# Designing a nanobody against a Fusobacterium polymer-forming cytoskeletal protein

Target, the polymer-forming cytoskeletal protein (possibly one domain of it): MAVFSRNDKATDTNFSGKEITNIASESEVKGDFKIAGNLQVDGKVSGKIYCNSEVVLSKTSVCDGSIIARKITVQGKYTGHLEADYIELIDNCVVSGEIISNRILMKEGVIFEGTSKHREAFLPDKNIILEIEKKK

Starting nanobody, numbered sequentially like the target: EVQLVESGGGLVQAGGSLRLSCAASGFELFFGENYWYRQAPGKEREWVAAIDQFGKIYYADSVKGRFTISRDNSKNTVYLQMNSLKPEDTAVYYCNVRERWSSSEINEYWGQGTQVTVSS

Predicted structure:
């Protein structure tokens, strides 16, 4: 499969310009992943993914577990928990589980079965309750 | 094993400055949420400053403009620069790190604390 490099691949115009990790379509990996930068998944991933930028689960992807990132785009099949500021479900993707986001886009033709919840703002322990009380 | 070690506390006169450090081992601070808390005698532990999982920085209203949180990833250390200190800043200051895998799966680590005493 292709070697990851910004200089070796000029194929991703949807990312924010950070390094890209790619899991190829023939790959099946399982575990806990901490990714600095962007992640594109074309293959099968099972487990927990923390990514501090953008994740794309492409059309060929089949993933399950949990993903936390700044932005998640799903074009393939996903089961489990997705948490991000922005989540896009496109290209007739199939998602089952829980979505936690500030914003969600679901294109025509996607299949979603599960729950969608608003992502709470970042707050230490008790600040959410105090801020709500102050505004009332 | 994750370990957090705070240092840099001490006795300082009001109006003075201190810089607290929290050195981490067993966990890369870059991948976590980084917090400073403090606890004065007889009081509840309270939040002071944070760097969230995406690098955004937050402060409690009581310290905004006087305290600055920062992180040096090469040293795996988070800092709290405290300026214009007041007697009410007297407390034990704790470093806290949260490793978040989902909204419901969070591993939390605390340091032992470092004493800050601000005399009038």
């Amino acid at each position: 499969m292709a070697v990851f490099s910004r200089n070796d691949k000029a194929t991703d115009t949807n990312f924010s310009g950070k390094e890209i990790t790619n899991i190829a379509s023939e790959s099946e990996v399982k575990g806990d992943f901490k990714i600095a930068g962007n992640l594109q998944v074309d293959g099968k991933v099972s487990g927990k993914i923390y990514c501090n930028s953008e994740v794309v689960l492409s059309k060929t992807s089949v993933c399950d577990g949990s993903i936390i990132a700044r932005k998640i785009t799903v074009q393939g099949k996903y089961t489990g928990h997705l948490e991000a500021d922005y989540i896009e479900l496109i290209d007739n993707c199939v998602v089952s589980g829980e979505i936690i986001s500030n914003r969600i886009l679901m294109k025509e033709g996607v299949i979603f079965e599960g729950t969608s919840k608003h992502r709470e703002a970042f707050l230490p322990d008790k600040n959410i309750i105090l801020e709500i009380e102050k505004k009332k | 094993e994750v370990q957090l070690v705070e240092s840099g506390g001490g006795l300082v006169q009001a109006g003075g400055s201190l810089r607290l450090s929290c050195a981490a081992s067993g966990f890369e601070l870059f991948f976590g949420e980084n917090y400073w808390y403090r606890q004065a005698p007889g009081k509840e532990r309270e939040w002071v400053a944070a760097i969230d999982q995406f690098g955004k920085i937050y402060y409690a209203d009581s310290v905004k403009g006087r305290f600055t949180i920062s992180r040096d990833n090469s040293k795996n250390t988070v800092y709290l620069q405290m300026n214009s200190l007041k007697p009410e800043d007297t407390a034990v200051y704790y470093c806290n790190v949260r490793e978040r895998w989902s909204s419901s799966e969070i591993n939390e680590y605390w340091g032992q604390g470092t004493q800050v005493t601000v005399s009038s």

All structures and outcomes here are computed, and none has been tested by experiment.

## F30Q, D52E and S103R

Problem: The binder's F30 rests on target N52, D52 lies against target F122, and the S103 backbone hydrogen-bonds to target E83. What do these substitutions do?

Solution: The predicted effect is strongly positive, and this mutant becomes the working design. In an adjusted pose, Q30 makes a backbone hydrogen bond to target N52, while E52 stays on target F122. R103 meets target I100 and forms a salt bridge with E120, despite nearby K117. The new polar contacts may explain the gain, though no substitution is isolated.

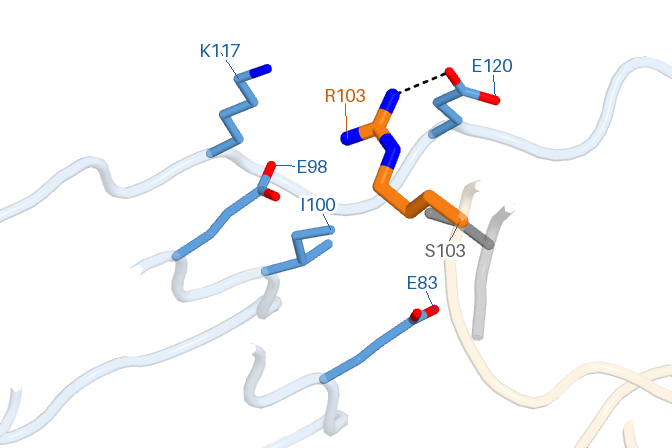
S103R beside target E83, I100, K117 and E120, with the old side chain gray, the new one orange and the target blue. Each close-up shows one of several predicted models, with close polar atoms joined by dashes; some don't hold up in repeat predictions, and the text doesn't count them.

## E28D and E105D

Problem: Binder E28 has no steady contact, while E105 lies along target K48 and pairs with its charge. What if both acids are shortened?

Solution: The mutant is predicted to bind more tightly, and both substitutions are kept. D28 remains free and D105 retains the salt bridge, so the contacts do not explain the gain.

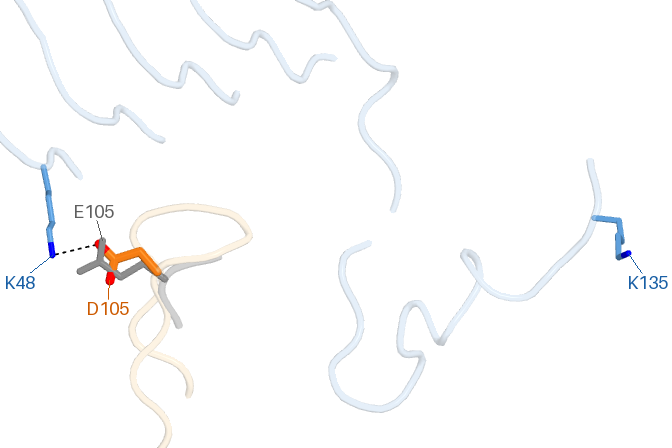
E105D with target K48 and K135.

## E99D, W101K and S102L

Problem: In CDR3, E99 pairs with target K34, S102 touches target H81, and W101 spans target D32, F33, K34, K48, I49 and Y50. How does changing all three fare?

Solution: It is predicted to be severely damaging, and no reliable pose emerges. Lysine probably cannot replace the broad indole ring, and it would bring positive charge near two target lysines.

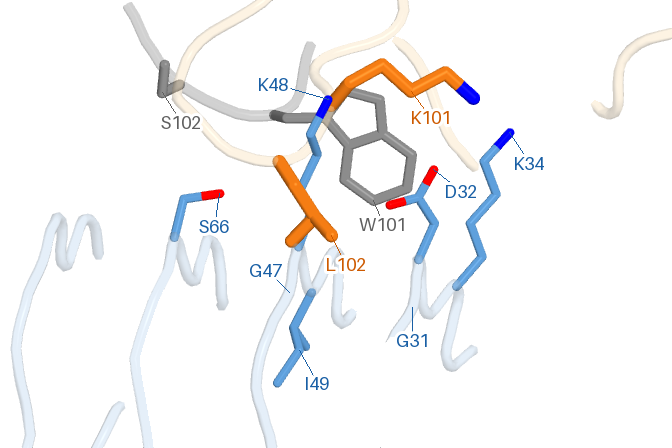
W101K and S102L laid onto the earlier pose, near target D32, K34, K48 and I49.

## F31W, Q53V and F54Q

Problem: Binder F31 sits against target K34, I35, A36, Y50 and N52. In CDR2, Q53 grazes the target and F54 covers target N52, A69 and R70. What follows from replacing them?

Solution: The substitutions are predicted to impair binding. W31 keeps the same partners, V53 meets target Y50, and Q54 retains only target R70. The binder moves and Q30 loses its backbone hydrogen bond, perhaps to accommodate the larger ring at 31.

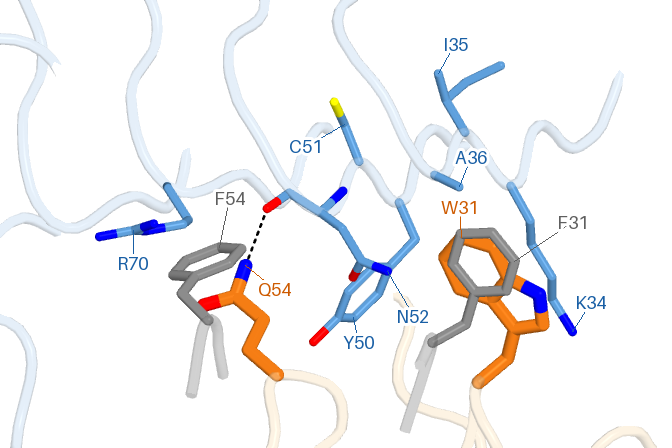
F31W and F54Q with target K34, A36, Y50, N52 and R70.

## S104R and E108D

Problem: Neither S104 nor E108 in CDR3 steadily touches the target. Does changing them matter?

Solution: This pair is predicted to improve binding and joins the working design. R104 reaches target H81 with a hydrogen bond and E98 with a salt bridge, while D108 stays free. Binder R98 also gains a hydrogen bond to the backbone of target F122. Arginine's reach may help, though the two substitutions are not separated.

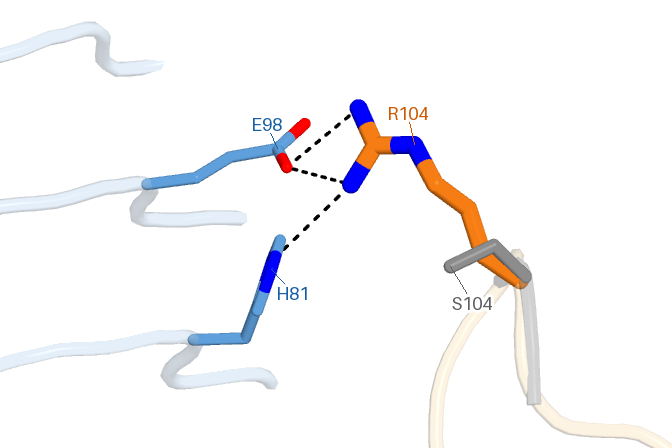
S104R with target H81 and E98.

## A50F and F54S

Problem: Binder A50 only brushes target L123, whereas F54 covers target Y50, N52, I68, A69 and R70. What happens when the ring moves from 54 to 50?

Solution: The exchange is predicted to be tolerated without gain, so the working design stands. S54 makes little contact, but F50 meets target L123 and P124, and Q53 hydrogen-bonds to the backbone of target C51. Gains plausibly offset losses.

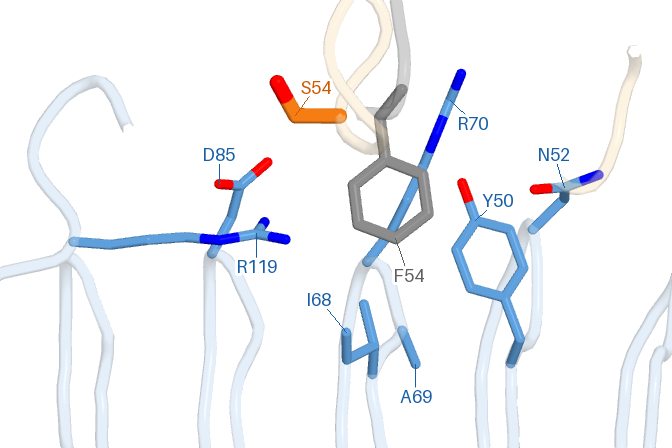
F54S with target Y50, N52, I68, A69 and R70.

## E52R and Q53N

Problem: Binder E52 touches target A121 and hydrogen-bonds to the F122 backbone, while Q53 contacts target I68 and hydrogen-bonds to R119. What do a charge reversal and a shorter amide do?

Solution: Predicted binding is essentially unchanged, and neither is adopted. R52 only skims target F122, while N53 keeps the bond to target R119 and meets Y50. An acid at 52 appears dispensable here.

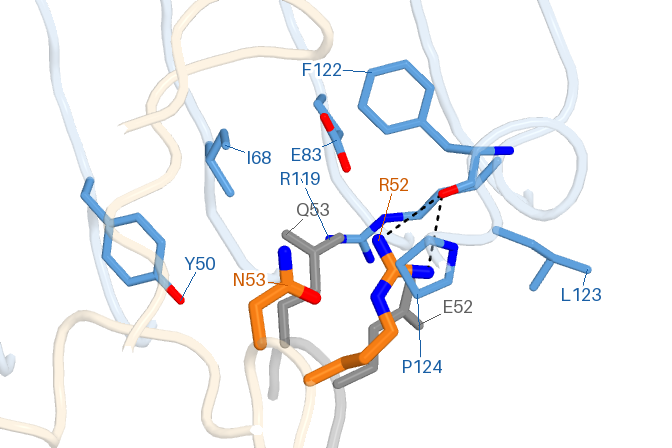
Q53N and E52R with target Y50, I68, R119 and F122.

## W101Y and R103N

Problem: Binder W101 bridges the target strands bearing K34 and Y50. R103 now pairs with target E83, touches I100 and F122, and bonds to the E120 backbone. How do smaller residues compare?

Solution: The mutant is predicted to bind more weakly. Y101 keeps target K48, I49 and Y50 but loses D32 through K34, and N103 makes only faint contact. Tyrosine seems too small to span both strands, although the lost salt bridge could contribute.

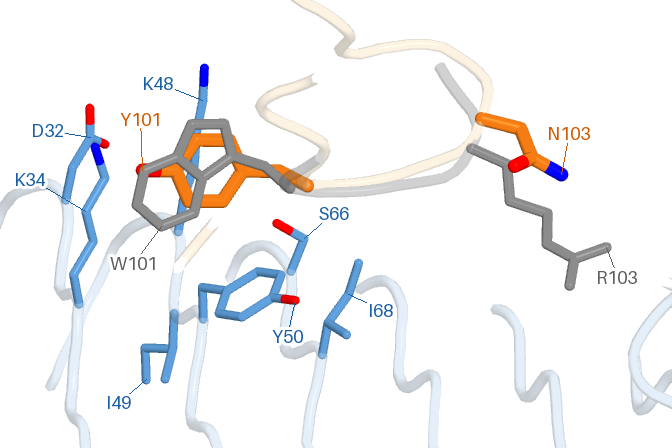
W101Y and R103N with target D32, K34, K48, I49 and Y50.

## F31E and K56F

Problem: Binder F31 occupies the patch around target I35 and Y50, and K56 pairs with target D85 near R119. What if a ring becomes charged and a charge becomes a ring?

Solution: The predicted effect is strongly negative, leaving no dependable model of the complex. Glutamate probably suits this largely nonpolar contact poorly, and phenylalanine cannot form the salt bridge.

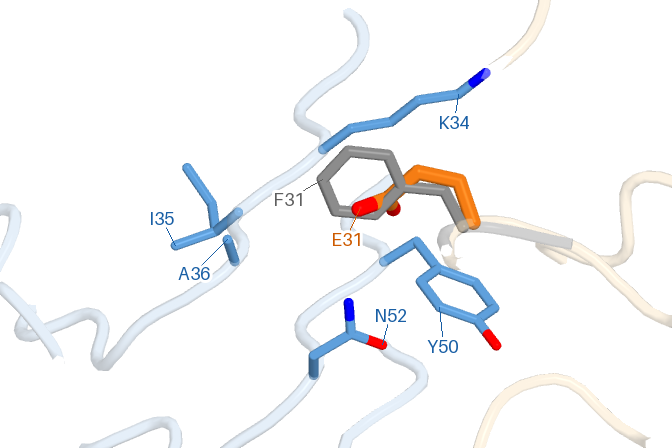
F31E laid onto the earlier pose, beside target K34, I35, A36, Y50 and N52.

## Y58F, S102I and D105S

Problem: Binder Y58 contacts target A121 and L123, S102 grazes target S66 and I68, and D105 pairs with target K48. Where do less polar residues lead?

Solution: Together they are predicted to impair binding severely. The binder shifts, F58 moves onto target F122, I102 meets target S66, and S105 loses contact. The missing salt bridge is a plausible cause.

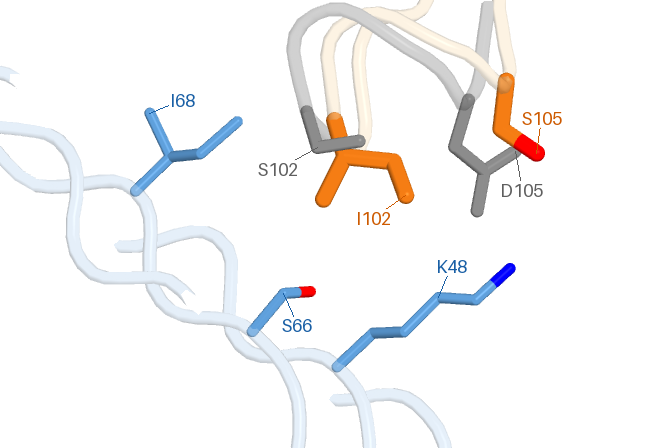
S102I and D105S with target K48, S66 and I68.

## F31M, R100Q and R104L

Problem: Binder F31 lies against target K34 through A36, Y50 and N52. R100 touches target I68 and F122 and pairs with E83, while R104 pairs with target E98. What comes of replacing the ring and both charges?

Solution: Much weaker binding is predicted. The nanobody docks differently, with M31 on target D32 and K34, Q100 by target K34 and I129, and L104 free. Losing several anchors together probably unseats the original arrangement.

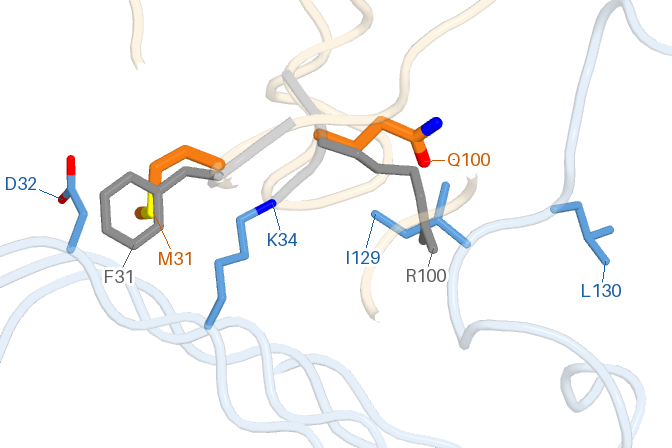
F31M and R100Q with target D32, K34 and I129, the old binder laid onto the new pose.

## Y58W, R103P and R104E

Problem: Binder Y58 rests on target A121 and L123, while R103 and R104 pair with target E83 and E98. How does this trio fare?

Solution: The predicted effect is neutral, and the working design is retained. P103 touches target H81 and E104 has no steady partner. W58, along with binder Y35, W47 and A50, settles on target F122. This repacking may compensate, so the two salt bridges seem replaceable.

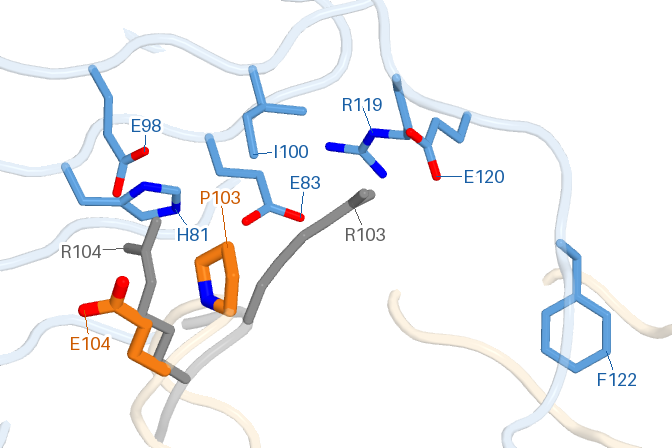
R103P and R104E with target H81, E83, E98, I100 and E120.

## F31Y, Y58I and R98I

Problem: Binder F31 sits by target A36 and Y50, and Y58 by target A121 and L123. R98 lies on target F122 and P124, bonding to the F122 backbone. What do a hydroxyl and two isoleucines change?

Solution: The combination is predicted to be damaging. In a displaced pose, Y31 keeps its partners and adds a hydrogen bond to the backbone of target A36, but neither isoleucine holds a contact. They probably lack the reach for the target's F122 loop.

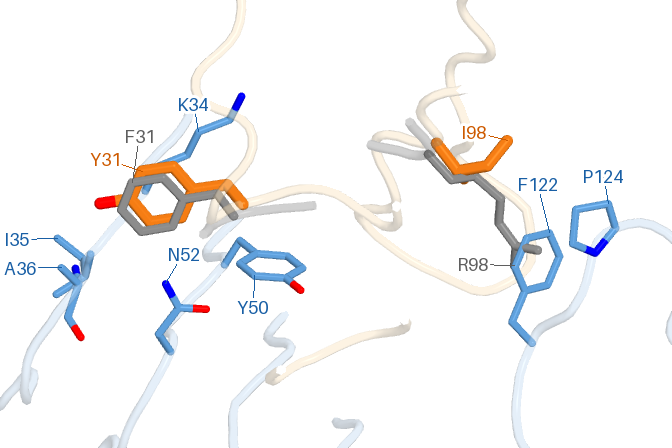
F31Y and R98I with target A36, Y50, F122 and P124.

## F54M, R98V and D105Y

Problem: Binder F54 covers the patch around target A69, R98 holds target F122 and P124, and D105 pairs with target K48. How do these replacements compare?

Solution: This mutant is predicted to bind far more weakly. The binder moves, though M54 keeps most of the old contacts. V98 loses the target, and Y105 touches target K48 without a complementary charge. Those two losses are the likelier causes.

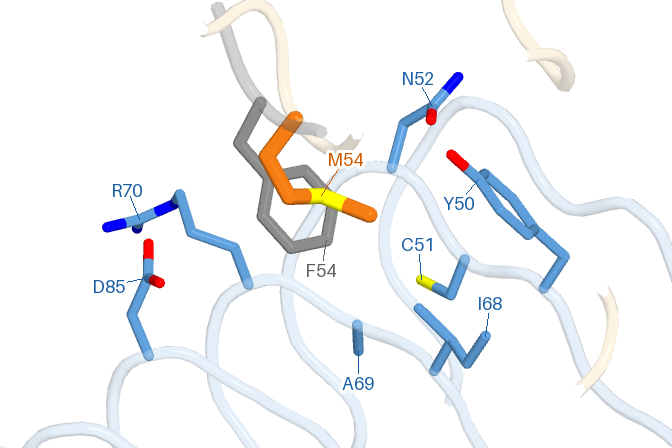
F54M with target Y50, N52, I68, A69 and R70.

## Y35F and D105T

Problem: Binder Y35 lies against target L123 and P124, and D105 forms its salt bridge with target K48. What is the effect of removing a hydroxyl and a charge?

Solution: It is predicted to be strongly negative. As the binder repositions, F35 contacts target F122 and P124, and T105 hydrogen-bonds to target E131 instead of pairing with K48. Every mutant lacking an acid at 105 has fared badly, which suggests that the charge matters, though it is never removed alone.

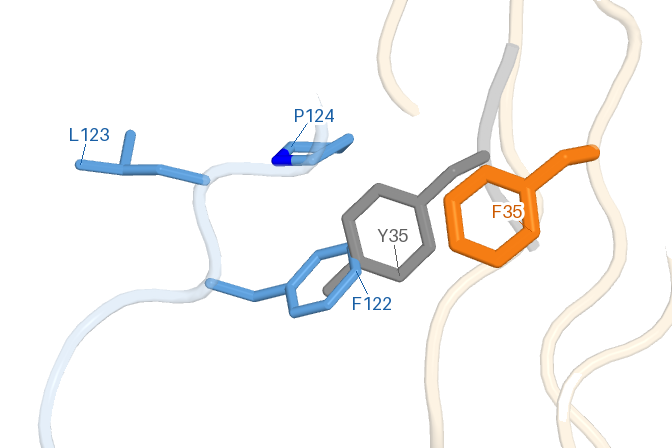
Y35F with target F122, L123 and P124.

## K56V and W101S

Problem: Binder K56 pairs with target D85. W101 spreads from target D32 to Y50, its backbone bonded to S66. What do two small side chains do?

Solution: They are predicted to impair binding greatly. The binder slips, V56 loses contact, and S101 keeps only target K48 and the backbone bond. As with lysine and tyrosine, the loss of tryptophan's broad surface is the likely problem.

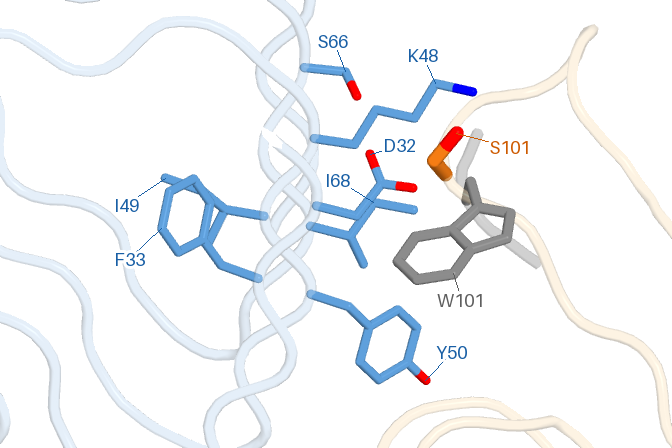
W101S with target D32, F33, K48, I49, Y50 and S66.

## F54S and S102N

Problem: Binder F54 lies across target Y50, N52 and I68 through R70, while S102 brushes target S66 and I68. How does this pairing fare?

Solution: It is predicted to be tolerated, with no advantage. The S54 backbone hydrogen-bonds to target R70, N102 remains peripheral, and Q53 again bonds to the backbone of target C51. Binder K56 loses its salt bridge, so both that pairing and the ring at 54 appear dispensable.

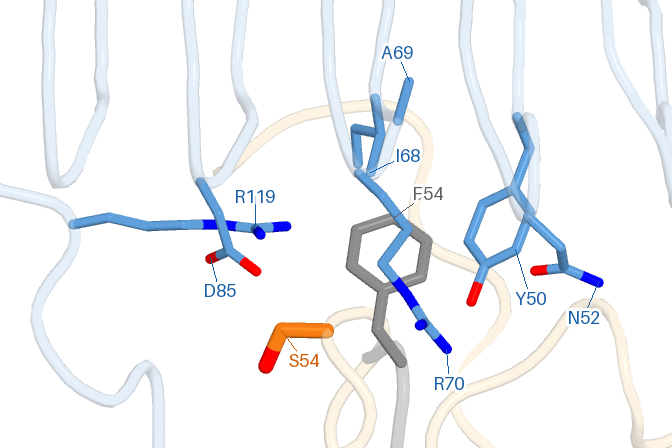
F54S with target Y50, N52, I68, A69 and R70.

## F31P and E52S

Problem: Binder F31 contacts target K34 through A36, Y50 and N52, and E52 holds target A121 and F122. What follows from proline and serine here?

Solution: Predicted binding is far weaker. P31 retains only target Y50, and S52 just grazes target R119. Binder Q30 leaves target N52 for K34 and Y50. Since position 52 earlier accepted arginine, proline's smaller surface and constrained backbone are the likelier explanation.

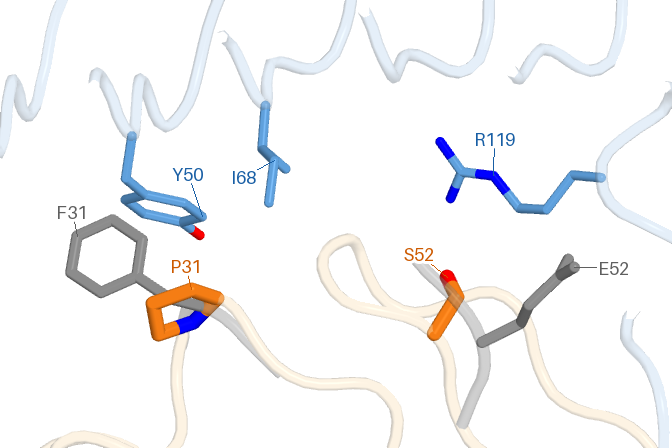
F31P and E52S with target Y50, I68 and R119, the old binder laid onto the new pose.

## The design with E28D, F30Q, D52E, S103R, S104R, E105D and E108D

The best design overall carries these seven substitutions. It is predicted to bind much more tightly than the starting nanobody, with a confidently modelled interface.

Final sequence: EVQLVESGGGLVQAGGSLRLSCAASGFDLQFGENYWYRQAPGKEREWVAAIEQFGKIYYADSVKGRFTISRDNSKNTVYLQMNSLKPEDTAVYYCNVRERWSRRDINDYWGQGTQVTVSS

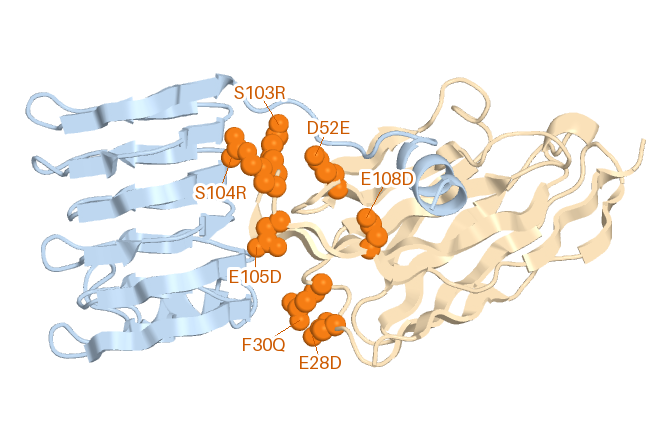
The final complex, with the target pale blue, the binder pale orange and the side chains that differ from the start as orange spheres.

## What this target wants from a binder

The predictions favor two aromatic anchors on the target strands bearing K34 and Y50: phenylalanine at binder position 31 and tryptophan at 101. Beside them, they favor an acid at 105 facing target K48, with aspartate in the best design. Binder E99 pairs with target K34, and Q30 hydrogen-bonds to target N52.

The target's F122 to P124 loop appears to want large side chains, supplied by binder Y35, W47, Y58 and R98. Binder arginines at 100, 103 and 104 complement target E83 and E98, although the last two can be exchanged in a suitable combination. Binder positions 52 to 54 also allow some variation.

The predictions argue against replacing binder F31 or W101, neutralizing 105, or putting short branched residues at 98. Because every mutant combines substitutions, these preferences are inferred from recurring patterns.